The target was large ribosomal subunit protein uL10 from Candidatus Hydrogenedentes.

Target sequence: MPTPEKEKIVAEIKEHISNNEVAIITQYVGMNVAQATELRKQLREANTLFKVYKNTLASRALHELNLDAAAGLMEGPTSWAFCKDPVAPAKILKEYAKEVPFVVMHGGILNGTVVTAEQLGRLADLPPAEQLLAQVVGTLTMPMRNMLGVLTAVPRNLVNALDQIRKQKEEAEAA

Starting minibinder sequence: SPMLRRIAREHMAILERLQRDGSPEVMAQGKLEMVALIMEVDKDPSPAGRLQERLLLRHFYIYLG

Co-folded model of the target and the binder:
């Protein structure tokens, strides 16, 4: 039988996951008081809510949000970091773990999808949009280079073909 | 904007497929589909378009890059 207090906590967790861009599941057992206080200070300065929840209540919240894949990330005593900036808390936790190895990111939820600890580590080092766009363009051109040899720019007819594919998908979904 | 709503919907559909099936074939297809969405939204200078581009680039980087 669920109690009103447990129901309130489950609702609170669901609200935090839904209202923030990132929720990071973190192990921090083993830190001394000074280390825990400093971590909480750095996260607070980055507008990050850092809270401990019972894993059974967090599992219920994840289930109700259809995020059951994240339940496996909660092995042992865990805490949660919630932030509207997805990069800042991942960067803080990654950098802090270098000096305080008791801090371990287990994974989390990013914009409604489950992410691994490795993916959060990459997120901490997110490059500027211009570099990301260069990687995107590089992905587009690799198969063309293998098939067509020495292309130095995207041909206009390829751009038009991609545009037609998108338009055809729009028409199919609208129908 | 209708274009941005469609792009957001297709973005989520790609992520849902990756959650269900992370096979190399599904990931390669998802990568190309996401690239197409990024190139399309890059043409939209509005604040909403820039936000959608940022989300697409973020997910491309951590899931598919």
């Amino acid at each position: 039988m669920p109690t009103p207090e447990k129901e309130k906590i489950v609702a609170e967790i669901k609200e935090h996951i839904s209202n923030n861009e990132v929720a990071i599941i973190t192990q921090y057992v083993g830190m001394n008081v000074a280390q825990a206080t400093e971590l909480r200070k750095q996260l607070r300065e980055a507008n990050t809510l850092f809270k401990v929840y019972k894993n059974t209540l967090a599992s219920r919240a994840l289930h109700e949000l259809n995020l059951d894949a994240a339940a496996g990330l909660m092995e042992g005593p865990t805490s949660w970091a919630f932030c509207k900036d997805p990069v800042a808390p991942a960067k803080i936790l990654k950098e802090y773990a270098k000096e305080v190895p008791f801090v371990v990111m287990h994974g989390g939820i990013l914009n409604g999808t489950v992410v691994t600890a490795e993916q959060l580590g990459r997120l901490a080092d997110l490059p500027p949009a211009e570099q990301l766009l260069a990687q995107v363009v590089g992905t587009l051109t690799m198969p063309m280079r293998n098939m067509l040899g020495v292309l130095t720019a995207v041909p206009r007819n390829l751009v038009n073909a991609l545009d037609q594919i998108r338009k055809q998908k729009e028409e199919a979904e609208a129908a | 904007s209708p274009m941005l709503r469609r792009i957001a919907r297709e973005h989520m559909a790609i992520l849902e497929r990756l959650q269900r099936d992370g096979s190399p074939e599904v990931m390669a297809q998802g990568k190309l589909e996401m690239v197409a969405l990024i190139m399309e939204v890059d043409k939209d200078p509005s604040p909403a378009g820039r936000l959608q581009e940022r989300l697409l680039l973020r997910h491309f980087y951590i899931y598919l890059g």

All structures and binding outcomes described here were predicted by computation, not measured.

## Variant 1: Val35 to Ala

Changing Val35 to Ala in the binder's second helix was predicted to improve binding greatly. Valine had rested against target Val136, Thr139 and Leu140. Alanine touched only Leu140, while binder Met39 gained contact with target Val136. The smaller side chain may have let the helix settle more comfortably against this largely hydrophobic surface. This variant became the template, the best design so far and the basis for further replacements and comparisons.

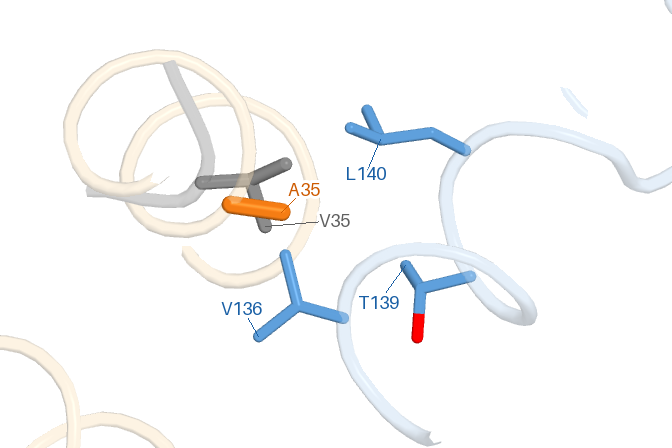
Val35 to Ala beside target Val136, Thr139 and Leu140, with the old side chain gray, the new one orange and target residues blue. In every panel, a dashed line is a polar contact in that particular model; the text goes by what most predictions agree on, which may be fewer bonds.

## Variant 2: Leu55 to Arg

With Leu55 to Arg in the binder's third helix, computed binding went up. Arginine kept leucine's contact with target Asn111 and added a salt bridge to target Glu21, suggesting that a long, positive side chain suited this polar spot. Hydrogen bonds also shifted, with binder Gln19 and His59 bonding to the target backbone while binder Arg58 and Tyr61 lost bonds. Arg55 was carried forward.

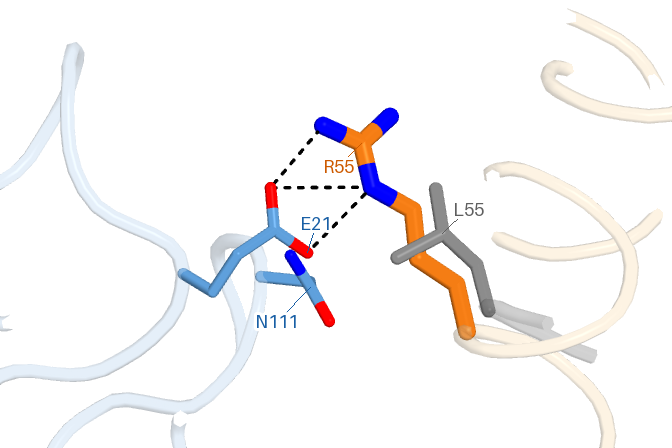
Leu55 to Arg, with target Glu21 and Asn111.

## Variant 3: Arg58 to Ile and Leu64 to Phe

The binder replacements Arg58 to Ile and Leu64 to Phe, both in the third helix, were together predicted to improve binding. Arg58 had formed a salt bridge with target Glu21 and touched Pro86 and Leu123. Isoleucine instead lay against target Leu123 and Leu126, a plausible hydrophobic match. Binder Arg55 gained a hydrogen bond to target Asn111, while binder Tyr63 lost its contacts with target Val114 and Gln119. Position 64 made no lasting target contact in either form, but neither replacement was tested alone. Both entered the template.

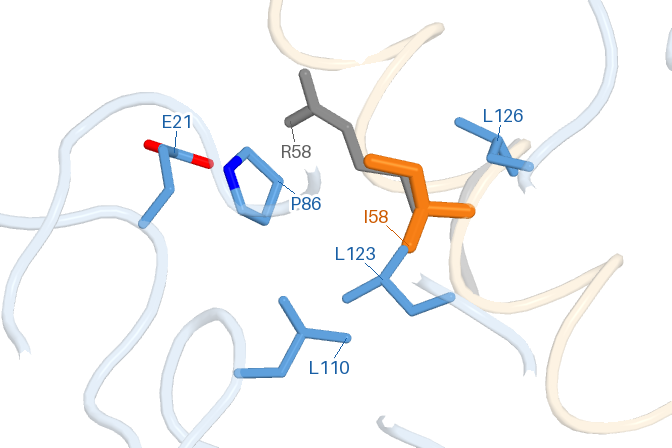
Arg58 to Ile among target Glu21, Pro86, Leu110, Leu123 and Leu126.

## Variant 4: Pro45 to Ser

Pro45 to Ser, in a binder loop, left computed binding about the same. Neither residue engaged the target consistently, which probably explained the tolerance. New backbone hydrogen bonds from binder Tyr61 and Gly65 to target Arg122 brought no evident benefit, and the template kept proline.

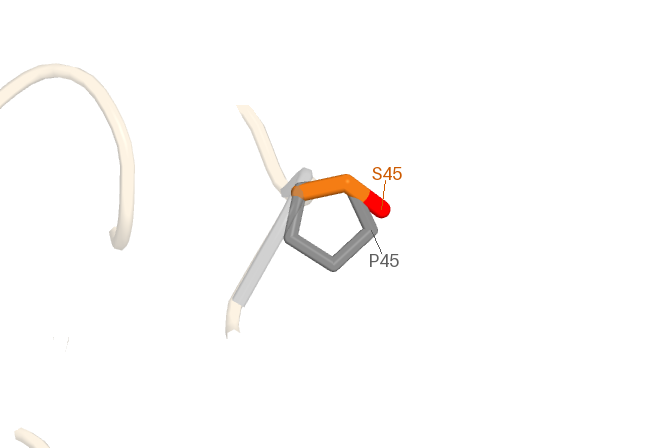
Pro45 to Ser, with the old binder overlaid on the new pose and no target residue near enough to draw.

## Variant 5: Leu32 to Asp and Arg55 to Lys

Computed binding went down when the binder carried Leu32 to Asp and Arg55 to Lys. In the second helix, Leu32 had lain against target Met142 and Leu151, whereas aspartate only grazed Thr139. Lys55 still touched target Asn111 but lacked arginine's hydrogen bond to it and the salt bridge to Glu21, despite its positive charge. The lost hydrophobic packing, the lost polar bonds or both could have been responsible. Neither replacement was kept.

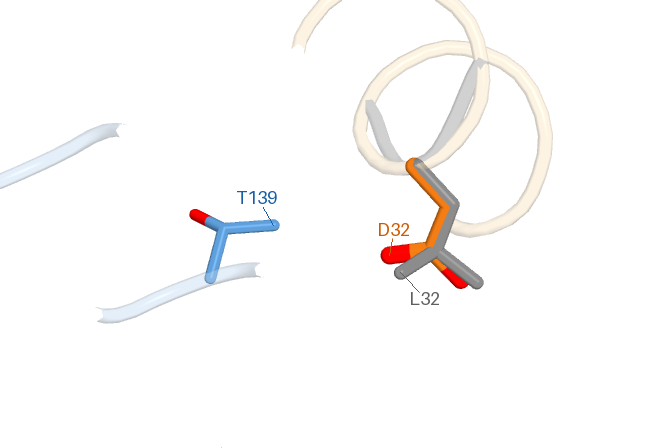
Leu32 to Asp near target Thr139, with the old binder overlaid on the new pose.

## Variant 6: Ile38 to Lys and Leu51 to Met

Combining Ile38 to Lys in the binder's second helix with Leu51 to Met in its third was predicted to impair binding. Lysine retained isoleucine's contact with target Val136 and also reached Leu133, but binder Met39 and Ile58 lost contact with target Val137 and Leu123, respectively. Position 51 only brushed target Glu21 before and after. Placing a charge against hydrophobic residues was the likelier cause, although the pairing left this unresolved. The template was unchanged.

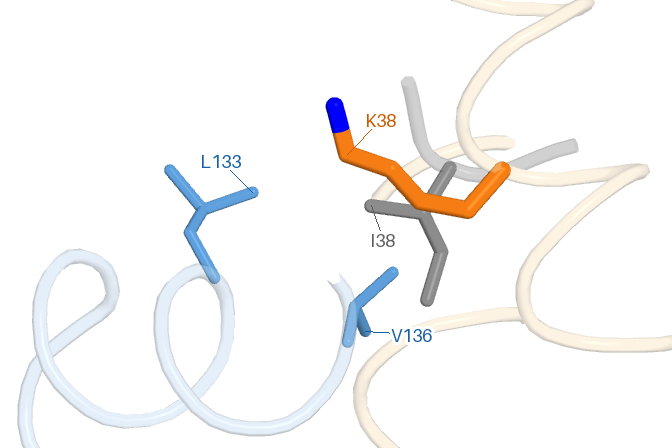
Ile38 to Lys, with target Leu133 and Val136.

## Variant 7: Ile62 to Leu

Computed binding held roughly steady after Ile62 to Leu in the binder's third helix. Like isoleucine, leucine sat against target Gln119 and Leu123, and its backbone hydrogen-bonded to Arg122. The site appeared to accept different branching in a hydrophobic side chain of the same size. Ile62 stayed in the template.

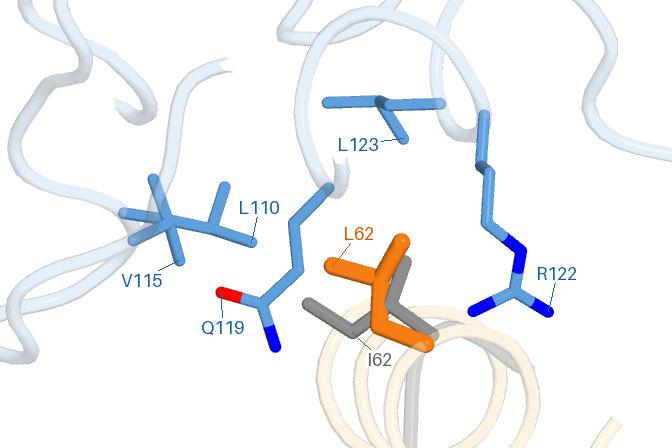
Ile62 to Leu among target Leu110, Val115, Gln119, Arg122 and Leu123.

## Variant 8: Ala36 to Glu

Ala36 to Glu, in the binder's second helix, made little difference to predicted binding. Alanine had only skimmed target Leu140, and glutamate found no regular partner, so its charge could probably remain in solvent. Binder Ala28 and Leu32 lost contact with target Val150 and Leu151, respectively, at no apparent cost. The replacement was not adopted.

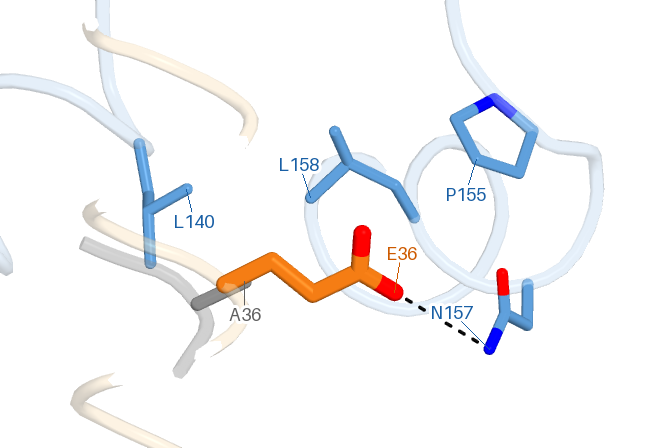
Ala36 to Glu, with target Leu140, Pro155, Asn157 and Leu158.

## Variant 9: Leu57 to Val and Tyr61 to Phe

Together, Leu57 to Val and Tyr61 to Phe in the binder's third helix sent computed binding down. Leu57 had spanned target Leu132 and Leu133, but the shorter valine reached only Leu132. Phenylalanine preserved tyrosine's contacts with target Arg122, Leu126, Pro127 and Leu132. This pointed toward poorer packing at position 57, though the variant alone could not exclude a role for the missing hydroxyl. The template remained as it was.

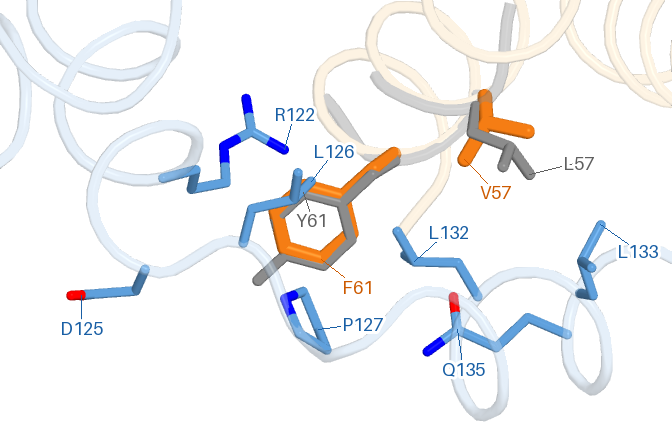
Leu57 to Val and Tyr61 to Phe, with target residues including Arg122, Leu126, Pro127, Leu132 and Leu133.

## Variant 10: Leu32 to Val and Ile38 to Tyr

Leu32 to Val with Ile38 to Tyr, both in the binder's second helix, was predicted to impair binding. Valine gave up leucine's contacts with target Met142 and Leu151 and only brushed Thr139 and Leu140. Tyrosine touched target Leu133 as well as Val136, while binder Met39 came away from target Val136 and Val137. Too little reach at position 32 or too much bulk at 38 may have disturbed the fit. Both replacements were discarded.

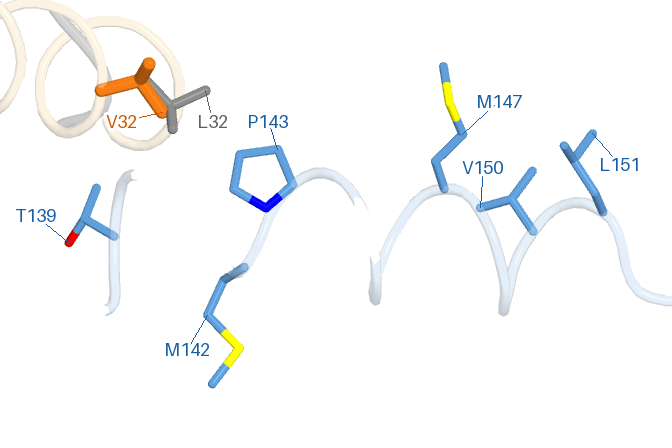
Leu32 to Val, with target residues including Thr139, Met142, Val150 and Leu151.

## Variant 11: Ala36 to Ser

Predicted binding was essentially unchanged by binder Ala36 to Ser. Serine, like alanine, made only glancing contact with target Leu140. As with glutamate, the contacts of binder Ala28 and Leu32 with target Val150 and Leu151 lapsed. Position 36 again seemed peripheral, and the template kept alanine.

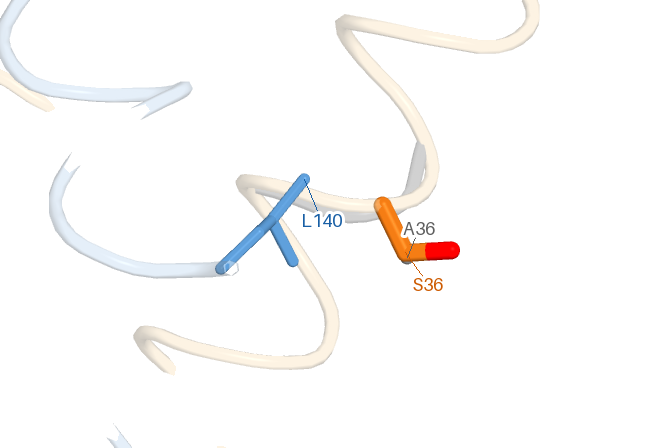
Ala36 to Ser beside target Leu140.

## Variant 12: Phe60 to Tyr and Ile62 to Met

Computed binding went down with Phe60 to Tyr and Ile62 to Met in the binder's third helix. Tyrosine maintained the contact with target Val136 and added a hydrogen bond to Thr139. Methionine still engaged target Gln119 and Arg122 but traded Leu123 for Leu110 and Val115. Leaving Leu123 may have been costly, or the new hydrogen bond may not have repaid the removal of water from the hydroxyl. Neither replacement was carried forward.

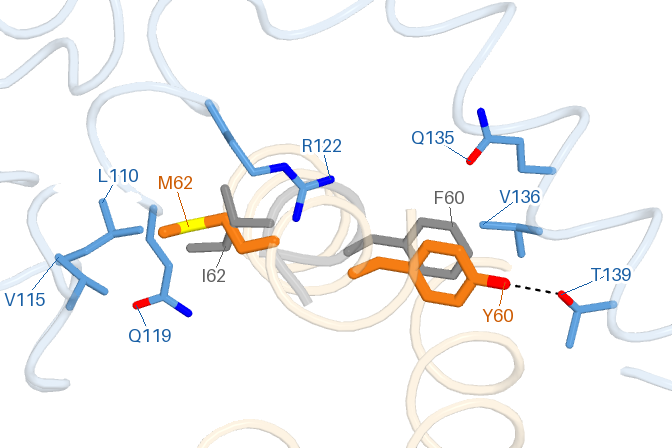
Phe60 to Tyr and Ile62 to Met, with target residues including Leu110, Val115, Gln119, Val136 and Thr139.

## Variant 13: Tyr61 to Lys

Binder Tyr61 to Lys was predicted to impair binding severely. Lysine still reached target Leu126, Pro127 and Leu132 but lost the contact with Arg122. A flexible chain probably covered this hydrophobic patch less well than a flat ring, and its positive charge may have been repelled by the arginine. The template kept tyrosine.

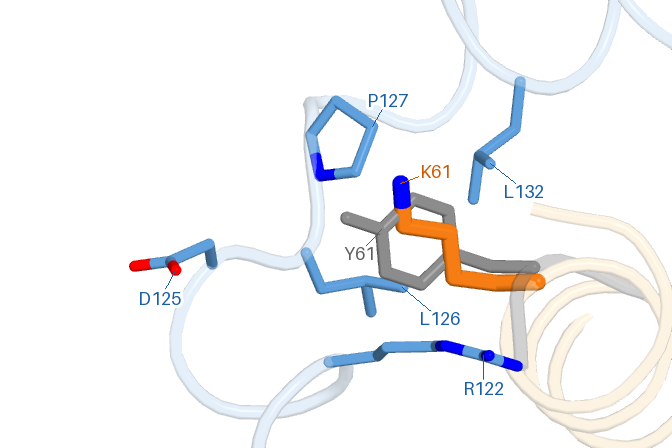
Tyr61 to Lys among target Arg122, Asp125, Leu126, Pro127 and Leu132.

## Variant 14: Tyr61 to Phe

On its own, binder Tyr61 to Phe left computed binding about level. The ring still met target Arg122, Leu126, Pro127 and Leu132, so the hydroxyl appeared dispensable. This also implicated Leu57 to Val in the decline of variant 9. The template did not change.

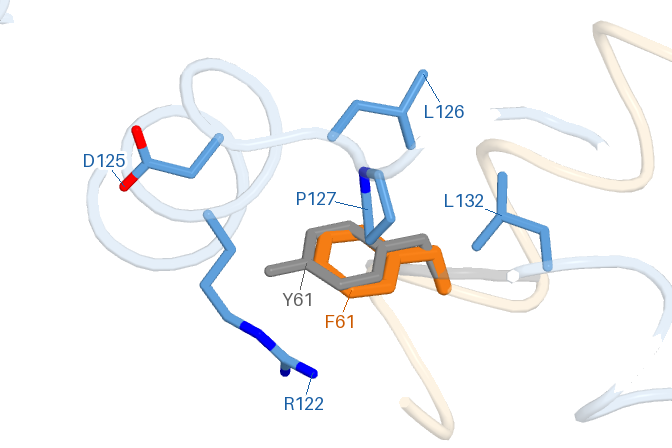
Tyr61 to Phe, with target Arg122, Asp125, Leu126, Pro127 and Leu132.

## Variant 15: Leu57 to Ile

After binder Leu57 to Ile, computed binding went down. Both side chains touched target Leu132 and Leu133, so the contacts did not explain the drop. Isoleucine and valine both branch close to the backbone, a shape that may have suited this helical site less well than leucine's. Leu57 was retained.

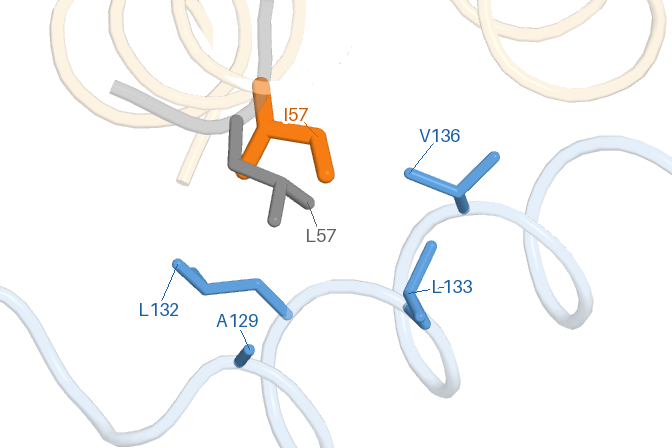
Leu57 to Ile near target Ala129, Leu132, Leu133 and Val136.

## Variant 16: Ile62 to Tyr

Changing binder Ile62 to Tyr was predicted to impair binding. Tyrosine added a hydrogen bond to target Gln119 but, like methionine, left Leu123 for Leu110 and Val115. In the binder's first helix, Met12 and Leu15 lost contact with target Thr113, and binder Gln19 switched its hydrogen bond from target Val114 to Thr113. The ring was plausibly too large to occupy isoleucine's place without disturbing its neighbors. The variant was set aside.

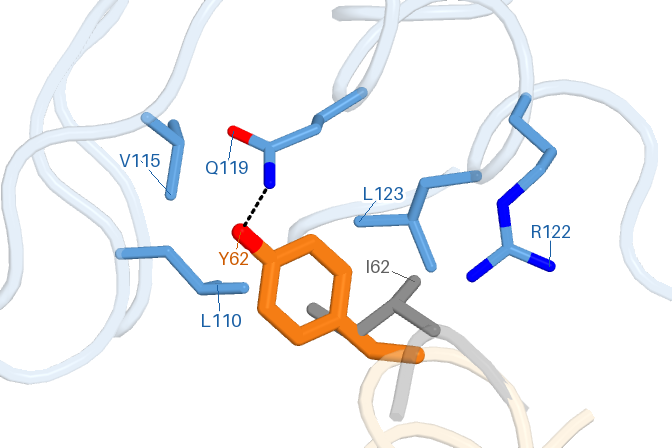
Ile62 to Tyr among target Leu110, Val115, Gln119, Arg122 and Leu123.

## Variant 17: Tyr61 to Glu

Computed binding went down with binder Tyr61 to Glu. Glutamate kept the contacts with target Leu126, Pro127 and Leu132 but not Arg122, despite their opposite charges. Binder Arg55 also lost its hydrogen bond to target Asn111. Since both charged replacements fared worse and phenylalanine was tolerated, the aromatic ring appeared to be what mattered. The template was retained.

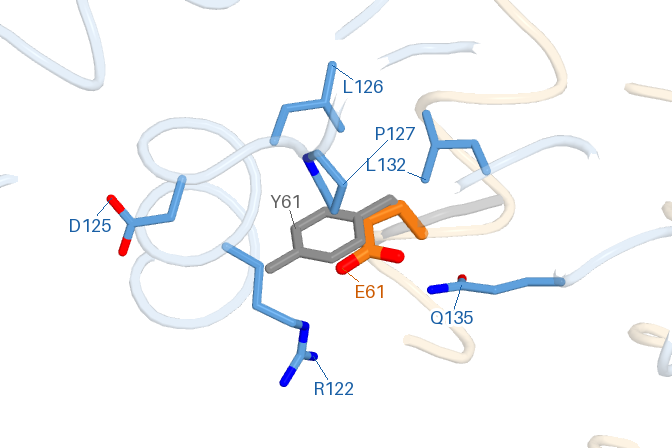
Tyr61 to Glu, with target residues including Arg122, Leu126, Pro127 and Leu132.

## The final design and the target's preferences

The best design overall was variant 3, which combined Val35 to Ala, Leu55 to Arg, Arg58 to Ile and Leu64 to Phe. Its computed binding was far above that of the starting design, and its interface was predicted with confidence.

Final sequence: SPMLRRIAREHMAILERLQRDGSPEVMAQGKLEMAALIMEVDKDPSPAGRLQERRLLIHFYIYFG

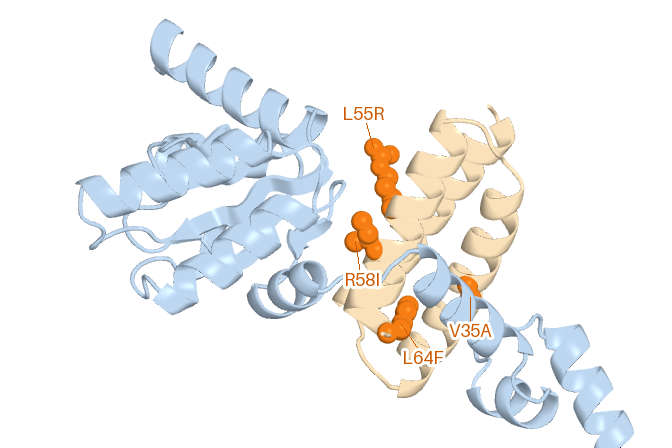
The final complex, with the target pale blue, the binder pale orange and side chains that differ from the start shown as orange spheres.

The predictions favored a closely fitted hydrophobic face on the binder's second and third helices. On the second, they preferred a small alanine at position 35 against target Leu140. Binder Leu32 (on target Met142 and Leu151) and Ile38 (on target Val136) also seemed worth keeping, though they were replaced only in paired variants. On the third, the predictions favored leucine at 57 against target Leu132 and Leu133, tyrosine or phenylalanine at 61 across target Arg122, Leu126, Pro127 and Leu132, and isoleucine or leucine at 62 against target Leu123. Binder Ile58 extended this face but was supported only jointly with Phe64. At the polar edge, arginine at binder position 55 was favored for reaching target Glu21 and Asn111.

Binder positions 36 and 45 tolerated the replacements tried. The predictions argued against a charge at 61, branching near the backbone at 35 or 57, and a bulky ring at 62. Less certainly, they disfavored shorter or charged side chains at 32 and charged or bulky ones at 38.